# Editing a minibinder against MLP-like protein 423

The target was MLP-like protein 423 from Ananas comosus.

Target sequence: MKTMRGEVVLSIPAKKAWEMFTNNEVLSKIEPDMLASAEYIQGDGTPGSLRLFKLGPALHGYVKESMQRIEKVEPGRCMSYRVVGGELRGMYDPYRVTFSFLPVSGKENEQCIAEWKAEFEPVSPAVPPPEKAKEAALGFLKCFERSQLCI

Starting binder sequence: SSSSRRRERDRELERVRSEIFDTLDRLQDRKPRLRRNPSPANERAVAELEAELLALFRRWFSLADQ

This is the structural model for those sequences.
């Protein structure tokens, strides 16, 4: 099992970033060129729920969709899911993603650290680590700070 | 022009992406055969697909960095 991590500092509180991340209506409006829609096919976001991401045109040369089984939710902190469908499932099995939103001490009302972590096994030694997925995830997280969408 | 070069790059990116997934599909069909019957022919077939896949990912990253 291999792991890859990345993080960005956002100029918004962790609570706001979490609320944006867990509200599919808000999430799908942050940057439609990267994430065109997010919806639960089954469930409501609790563990066992099934979520479909349809990626936007900026990512169509890489990944067009991601079907996700929610595995863990720590409200206000992190969500973990396993990718069960889409292009990444064809490259990695398992492929698990954890998004975390951590307050910055002394700046809790101004900033957070948004972390992306992947745990993965390539389906073949010829499949490289998911550097492109990391770049896409961190780039999308950075878009959170430009959004004026409400909590 | 820059817009013509970008369109040409985007078409090649999509072609390489499609070949990656075609090659992954062929590999997924072939690897169980190798596990059941480890033979030089089956080993060569998997190795050739993995070499092709590696070359495709290298080309893809090169195009994506432009």
């Amino acid at each position: 099992m291999k792991t890859m991590r990345g993080e960005v500092v956002l100029s918004i509180p962790a609570k706001k970033a979490w609320e944006m991340f867990t509200n599919n209506e808000v999430l799908s409006k942050i940057e439609p060129d990267m994430l065109a829609s997010a919806e639960y096919i089954q469930g409501d976001g609790t563990p066992g729920s099934l979520r479909l991401f349809k990626l936007g045109p900026a990512l169509h040369g890489y990944v067009k969709e991601s079907m996700q089984r929610i595995e863990k939710v720590e409200p206000g902190r992190c969500m973990s899911y396993r990718v069960v469908g889409g292009e990444l499932r064809g490259m990695y099995d398992p492929y698990r993603v954890t998004f975390s939103f951590l307050p910055v001490s002394g700046k809790e009302n101004e900033q957070c650290i948004a972390e992306w972590k992947a745990e993965f096994e390539p389906v073949s030694p010829a499949v490289p680590p998911p550097e492109k997925a990391k770049e896409a995830a961190l780039g999308f997280l950075k878009c959170f700070e430009r959004s004026q969408l409400c909590i | 022009s820059s817009s013509s070069r970008r369109r040409e790059r985007d078409r090649e990116l999509e072609r390489v992406r499609s070949e990656i997934f075609d090659t992954l599909d062929r590999l997924q069909d072939r690897k169980p055969r190798l596990r059941r019957n480890p033979s030089p022919a089956n080993e060569r077939a998997v190795a050739e697909l993995e070499a092709e896949l590696l070359a495709l990912f290298r080309r893809w990253f090169s195009l994506a960095d432009q």

All structures and binding outcomes described here were predicted by computer, not measured.

## Round 1: F21A

The binder edit F21A made predicted binding much weaker. F21, on the binder's first helix, had rested against target E87 and M91. Alanine removed the whole ring, and probably that packing with it, and the variant had no reliable pose. The starting design remained the current lead.

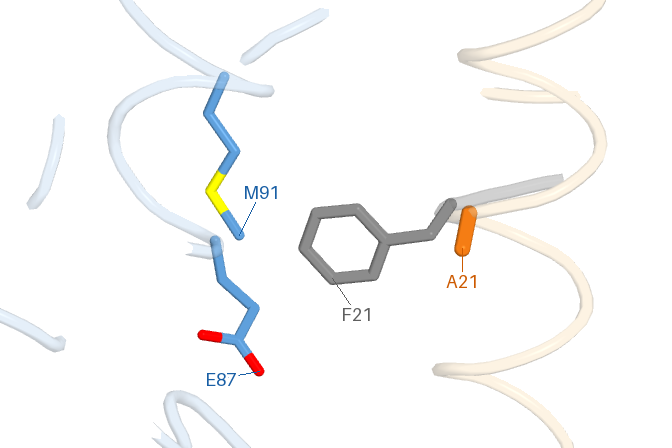
F21A laid onto the earlier pose near target E87 and M91, with the old side chain gray, the new one orange and target residues blue. Only one of the repeated predictions is pictured each time, with dashes for its possible hydrogen bonds; only those that persist from model to model count as bonds in the text.

## Round 2: F61V

Predicted binding was greatly reduced by F61V. On the binder's second helix, F61 had lain against P128 in a target loop. Aromatic rings pair well with proline, and the short, branched valine may have been unable to reach it. No convincing complex emerged, and the edit was dropped.

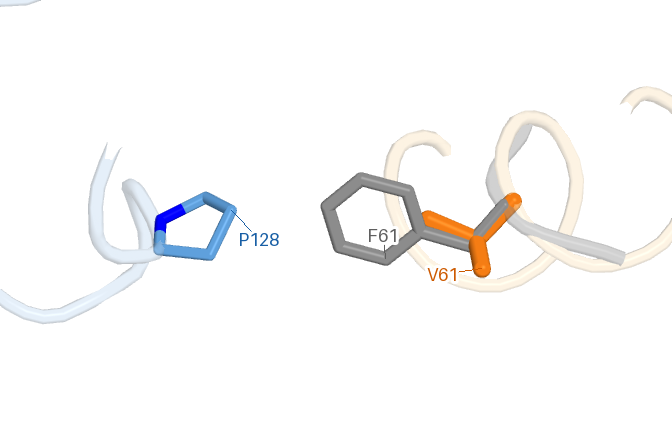
F61V overlaid on the earlier pose beside target P128.

## Round 3: E8D+R11E+F21W

With E8D+R11E+F21W, predicted binding was far weaker, so the current lead stood. Binder E8 and R11 had made no lasting contact with the target, whereas F21 had met target E87 and M91. Tryptophan may have been too bulky there, but the variant's placement was uncertain and the other edits could have contributed.

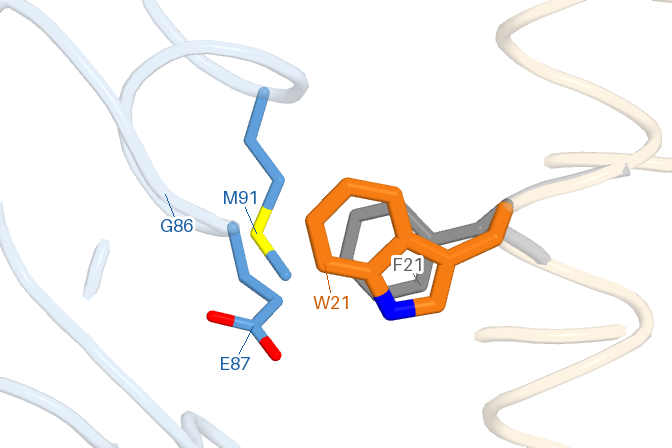
F21W on the earlier pose, with target G86, E87 and M91.

## Round 4: L24I+Q28K+E50N

L24I+Q28K+E50N reduced predicted binding and was not kept. Binder L24 had only grazed target G90, M91, V123 and V127, and binder Q28 had just reached V123. E50, on the second helix, had donated no bulk to that patch but had hydrogen-bonded to target S124. The shorter, neutral asparagine might have lost this bond, though no dependable pose was available to check.

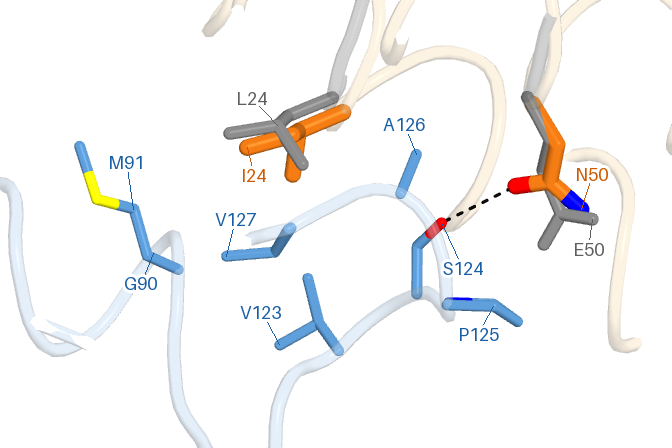
L24I and E50N with target G90, M91 and the loop from V123 to V127.

## Round 5: F21R+L54I+F61L

Much weaker predicted binding followed F21R+L54I+F61L, and the set was discarded. The binder gave up both the ring against target E87 and M91 and the ring against target P128, while its L54 had merely brushed target A126. Losing the rings was a plausible cause, but the new contacts could not be established.

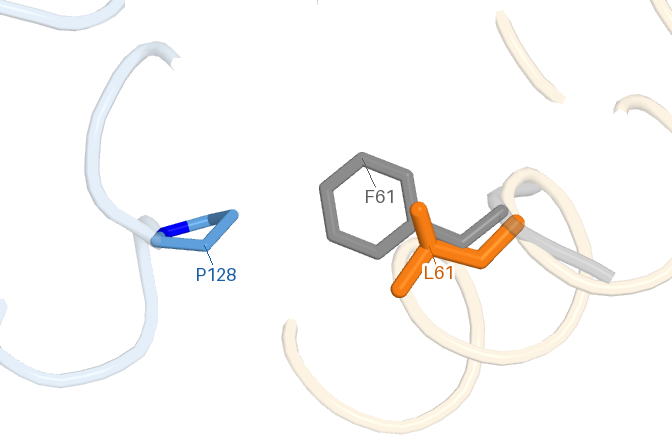
F61L superimposed on the earlier pose next to target P128.

## Round 6: E14A+R17H+F21Y

E14A+R17H+F21Y sharply reduced predicted binding, leaving the current lead in place. Binder E14 had formed a salt bridge with target K64. Binder R17 had packed against target G61, Y62, K64 and E87, hydrogen-bonding to the Y62 backbone and pairing with the charge of E87. The edits probably removed both salt bridges while adding a hydroxyl to the binder's F21 ring. Their effects could not be separated, and the pose was unresolved.

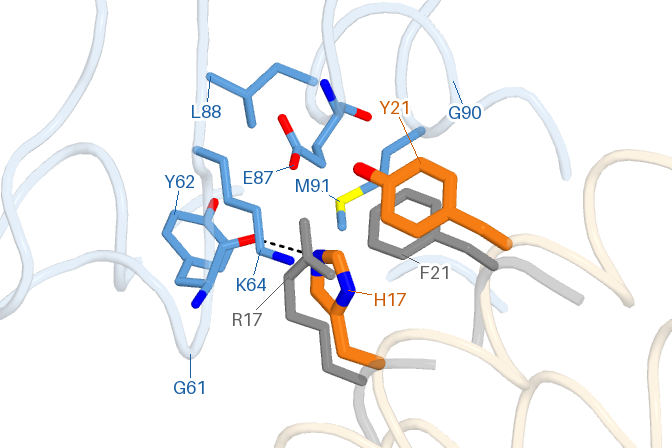
R17H and F21Y among target G61, Y62, K64, E87 and M91.

## Round 7: R17S+F57Y+F61M

Predicted binding was far weaker for R17S+F57Y+F61M, which was set aside. Serine was probably too short to span target Y62 and E87 as binder R17 had. Binder F57 had sat against target V127 and P128, with binder F61 also on P128, so a new hydroxyl and a lost ring may have disturbed this nonpolar patch. The variant could not be placed with confidence.

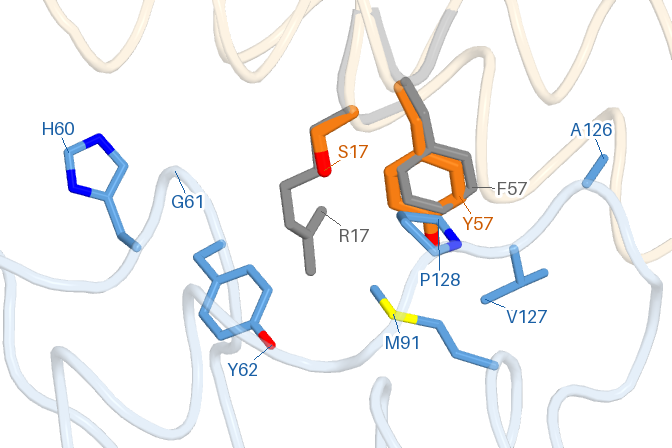
R17S and F57Y on the earlier pose, near target G61, Y62, M91, V127 and P128.

## Round 8: R17M+E50G+L54D

R17M+E50G+L54D left predicted binding essentially unchanged, and the current lead was retained. The binder, however, adopted a different pose, in which its M17 lay against target M67, V84 and G85. Binder G50 and D54 made no steady contacts where their predecessors had reached target S124 and A126. A similar outcome thus concealed a different interface, and said little about each edit in the original pose.

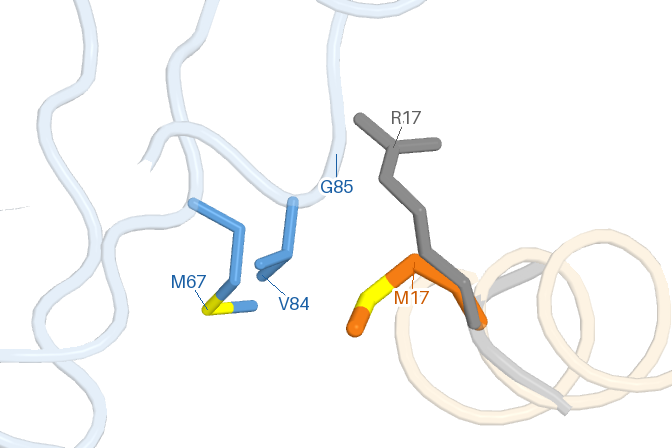
R17M with target M67, V84 and G85, the old binder laid onto the new pose.

## Round 9: E50A

On its own, E50A made predicted binding much weaker and was rejected. Alanine could not replace the hydrogen bond from binder E50 to target S124, and no trustworthy pose was found. That bond may have helped hold the original arrangement. Glycine had been tolerated here in round 8, but alongside other edits and in another pose.

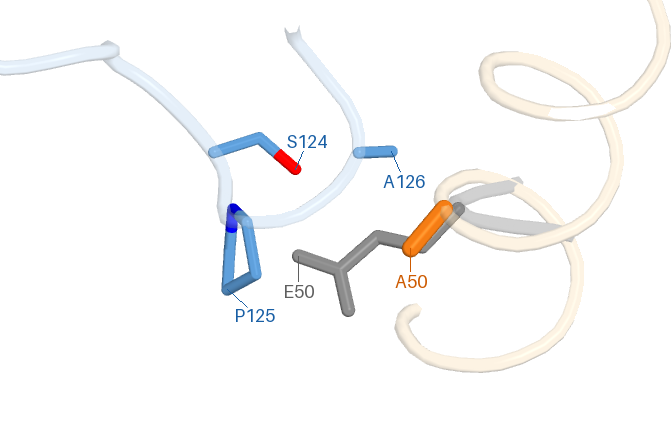
E50A overlaid on the earlier pose beside target S124, P125 and A126.

## Round 10: R17M

On its own, R17M made predicted binding much stronger and gave a new current lead. Arginine had bonded to the backbone of target Y62 and formed a salt bridge with E87, but had also held a positive charge near target K64. Methionine instead nestled against target Y62 and M91.

Packing appeared elsewhere too: binder E14 against target H60, binder F21 against target G90, and binder W60 against target G61. In this design, a flexible, uncharged side chain apparently allowed a closer fit that outweighed the lost polar bonds.

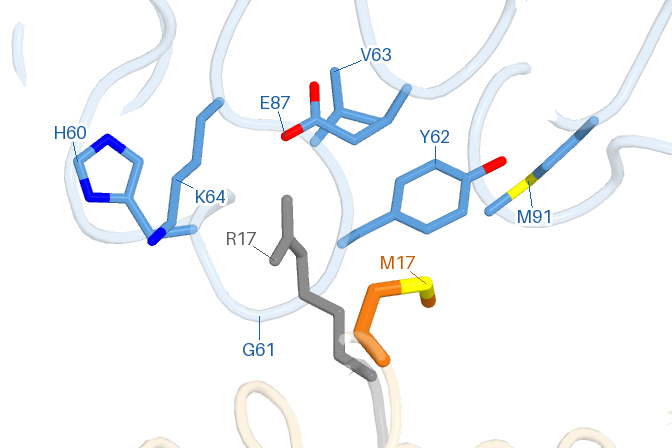
R17M surrounded by target H60, G61, Y62, K64, E87 and M91.

## Round 11: E8R+M17R+L54V

Predicted binding was greatly reduced by E8R+M17R+L54V, so the current lead kept M17. Binder R17 recovered its polar bonds and its closeness to target K64, while the packing gained by binder E14, F21 and W60 disappeared. Binder R8 had no stable partner, and V54 packed against target A126. Since this largely mirrored round 10, the return to arginine was the likeliest cause.

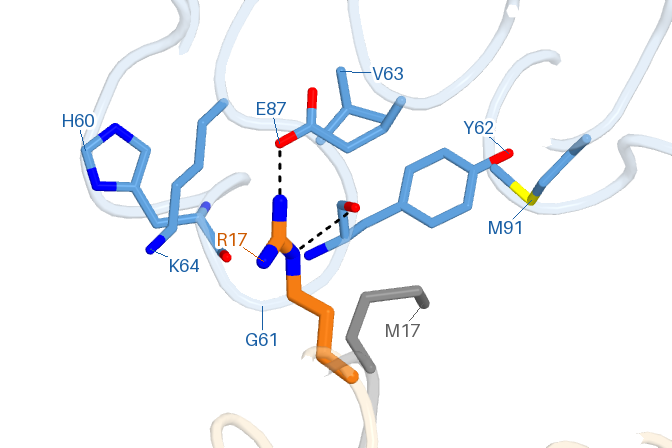
M17R with target H60, G61, Y62, K64, E87 and M91.

## Round 12: L24I+E50N+A64L

L24I+E50N+A64L gave far weaker predicted binding and was not carried forward. Binder L24 had been only marginally in contact, as had binder A64 with target K132, whereas binder E50 had hydrogen-bonded to target S124. Round 9 made the loss of glutamate a reasonable suspect, although the combined edits and uncertain pose left this unproven.

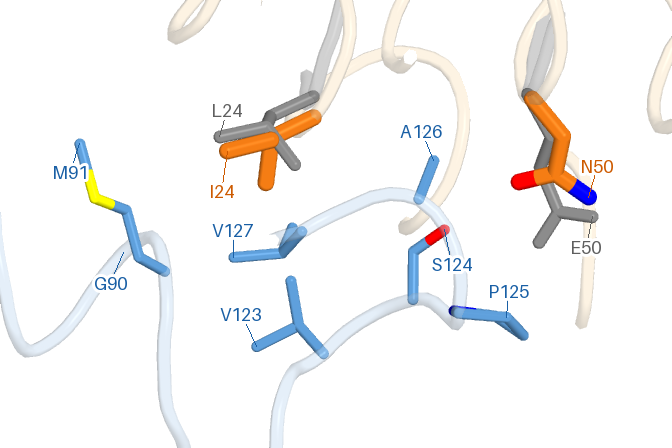
L24I and E50N on the earlier pose, near target M91, V123, S124 and V127.

## Round 13: M17E+L24A+W60M

After M17E+L24A+W60M, predicted binding was much weaker, and the current lead stayed. W60, on the binder's second helix, had hydrogen-bonded to the backbone of target G61 and packed against G61, Y62 and K132. A methionine side chain could not donate that bond. Glutamate also put a charge where binder M17 had met target Y62 and M91, and alanine shortened binder L24. Any of these might explain the lack of a settled pose.

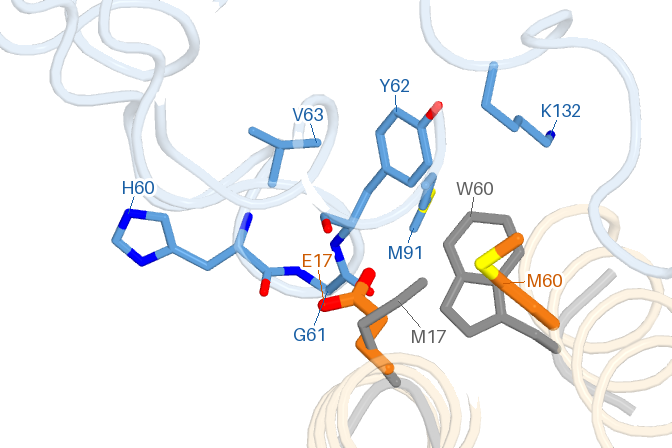
W60M and M17E laid onto the earlier pose, with target G61, Y62, M91 and K132.

## Round 14: L24I+Q28K+L54R

L24I+Q28K+L54R improved predicted binding, and all three edits joined M17 in the current lead. Binder I24 packed against target V123 and binder R54 against target A126, where both leucines had made only glancing contact. Binder K28 found no steady partner, and binder K31 lost its hydrogen bond to the V123 backbone.

Better packing along the target loop may have outweighed that loss. Round 4 had also included L24I+Q28K, but with E50N and on the starting design, so the outcome depended on the edits that accompanied this pair.

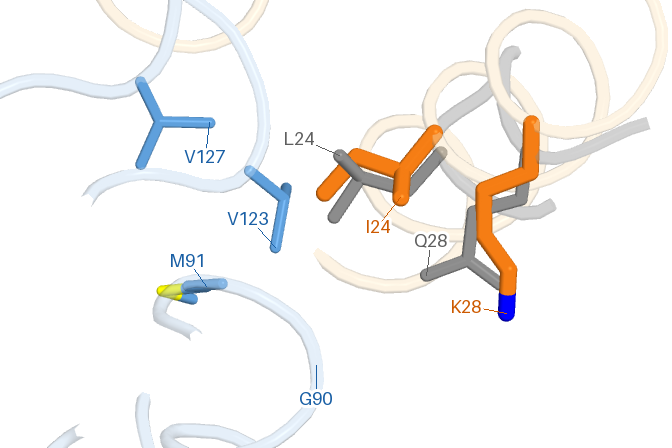
L24I and Q28K beside target G90, M91, V123 and V127.

## Round 15: W60I

The single edit W60I greatly reduced predicted binding and was discarded. Isoleucine had neither the ring NH that had bonded to the backbone of target G61 nor the broad face that had covered G61, Y62 and K132. No reliable pose remained. This isolated the importance of binder W60, without separating its hydrogen bond from its packing.

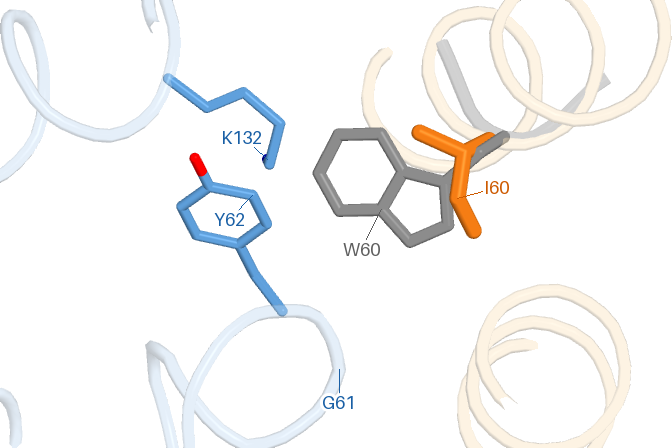
W60I with target G61, Y62 and K132.

## Round 16: F57L

Predicted binding became far weaker with F57L, and the current lead kept its phenylalanine. That ring had linked target M91, in a helix, with V127 and P128 in the loop. Leucine was also nonpolar, yet gave no well-defined complex, suggesting that the site needed the ring's size and flat shape.

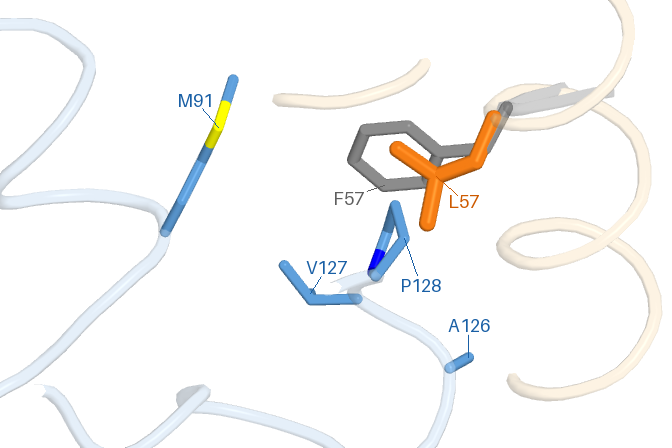
F57L on the earlier pose among target M91, A126, V127 and P128.

## Round 17: I24A+E50H+F57L

I24A+E50H+F57L left predicted binding much weaker and was dropped. The edited binder residues had contacted, respectively, target V123, target S124, and the target patch of M91, V127 and P128. The variant's pose was uncertain. Because F57L alone had already been very costly, little could be learned about the other two edits.

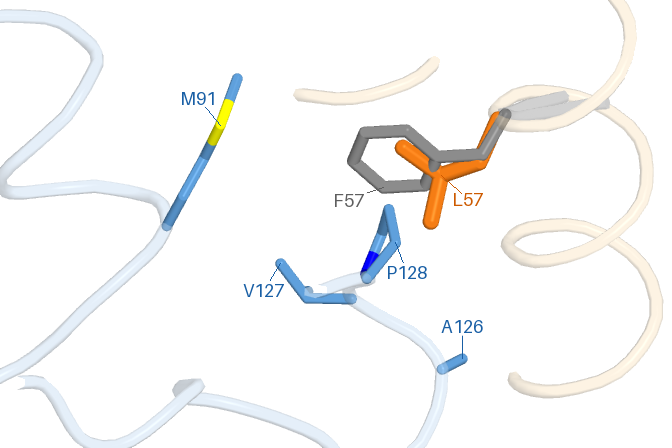
F57L from this combination, overlaid on the earlier pose with target M91, A126, V127 and P128.

## Round 18: L13I+M17K+A64L

Predicted binding was stronger with L13I+M17K+A64L, which became the current lead. Two faint contacts filled out: binder I13 packed against target G61, and binder L64 against target G61, Y62 and K132. Binder K17 traded methionine's packing for hydrogen bonds to the backbone of target H60 and Y62, contact with G61 and a salt bridge with E87, despite lying near target K64.

Binder W60 gained packing against target M91 but lost it against G61 and K132, and binder E14 left target H60. No edit could be credited alone, but a positive charge at binder position 17 was evidently acceptable in this setting.

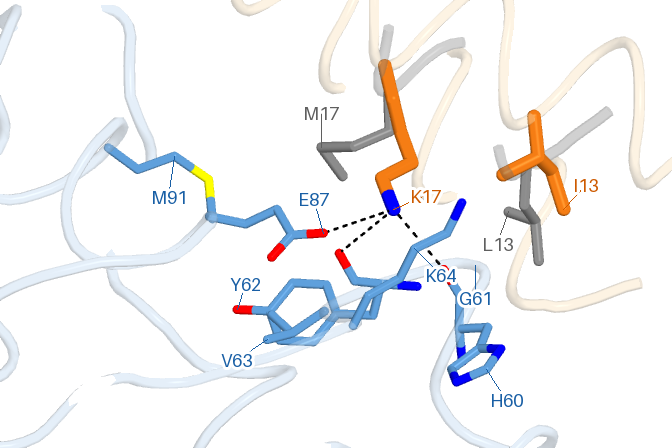
M17K and L13I near target H60, G61, Y62, K64 and E87.

## Round 19: K17W+L27T+D65W

K17W+L27T+D65W sharply reduced predicted binding, and the current lead stood. Bulky tryptophans replaced binder K17 and D65, which had formed salt bridges with target E87 and K132, respectively. Binder L27 had scarcely reached target S124. Lost charge pairing or crowding could have been responsible, but there was no credible pose to distinguish them.

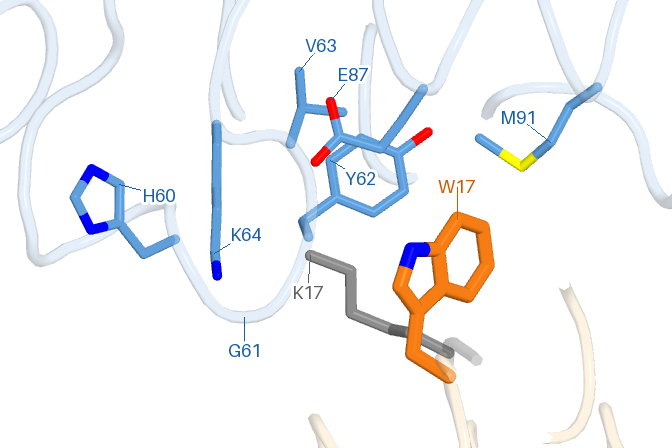
K17W on the earlier pose, with target H60, G61, Y62, K64, E87 and M91.

## The final design

The best design came from round 18 and differed from the start by L13I+R17K+L24I+Q28K+L54R+A64L. Its predicted binding was much stronger than that of the starting design, and its interface was modelled with confidence.

Final binder sequence: SSSSRRRERDREIERVKSEIFDTIDRLKDRKPRLRRNPSPANERAVAELEAELRALFRRWFSLLDQ

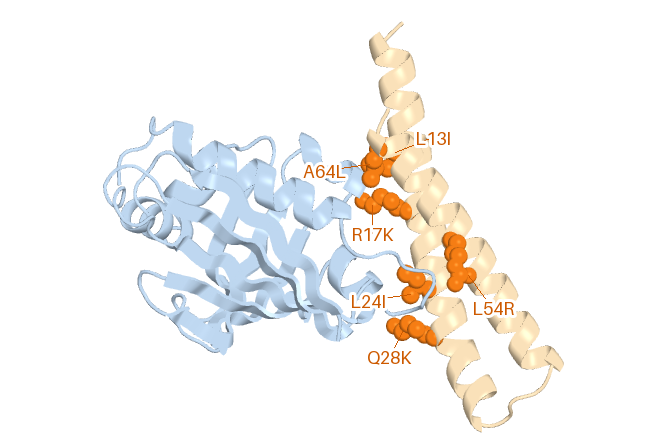
The whole final complex, with the target pale blue, the binder pale orange and side chains that differ from the start as orange spheres.

## What this target wants from a binder

The predictions favored an aromatic core on the binder: F21 against target E87, G90 and M91; F57 against target M91, V127 and P128; F61 against target P128 and K132; and W60 against target Y62 and M91, with a hydrogen bond to the G61 backbone. A smaller side chain at any one of these positions greatly reduced predicted binding.

At binder position 17, they favored a long, flexible side chain over the original arginine: methionine for packing or, together with binder I13 and L64, lysine for backbone hydrogen bonds and a salt bridge to target E87. Binder I24 and R54 added packing against target V123 and A126, though their benefit was seen only in combination. Acidic binder E14 and D65 paired with target K64 and K132.

The predictions argued against shrinking the aromatic core, and every combination that altered it fared poorly too. They also favored keeping binder E50: its bond to target S124 was not among the final design's clear contacts, but no variant that replaced it improved predicted binding.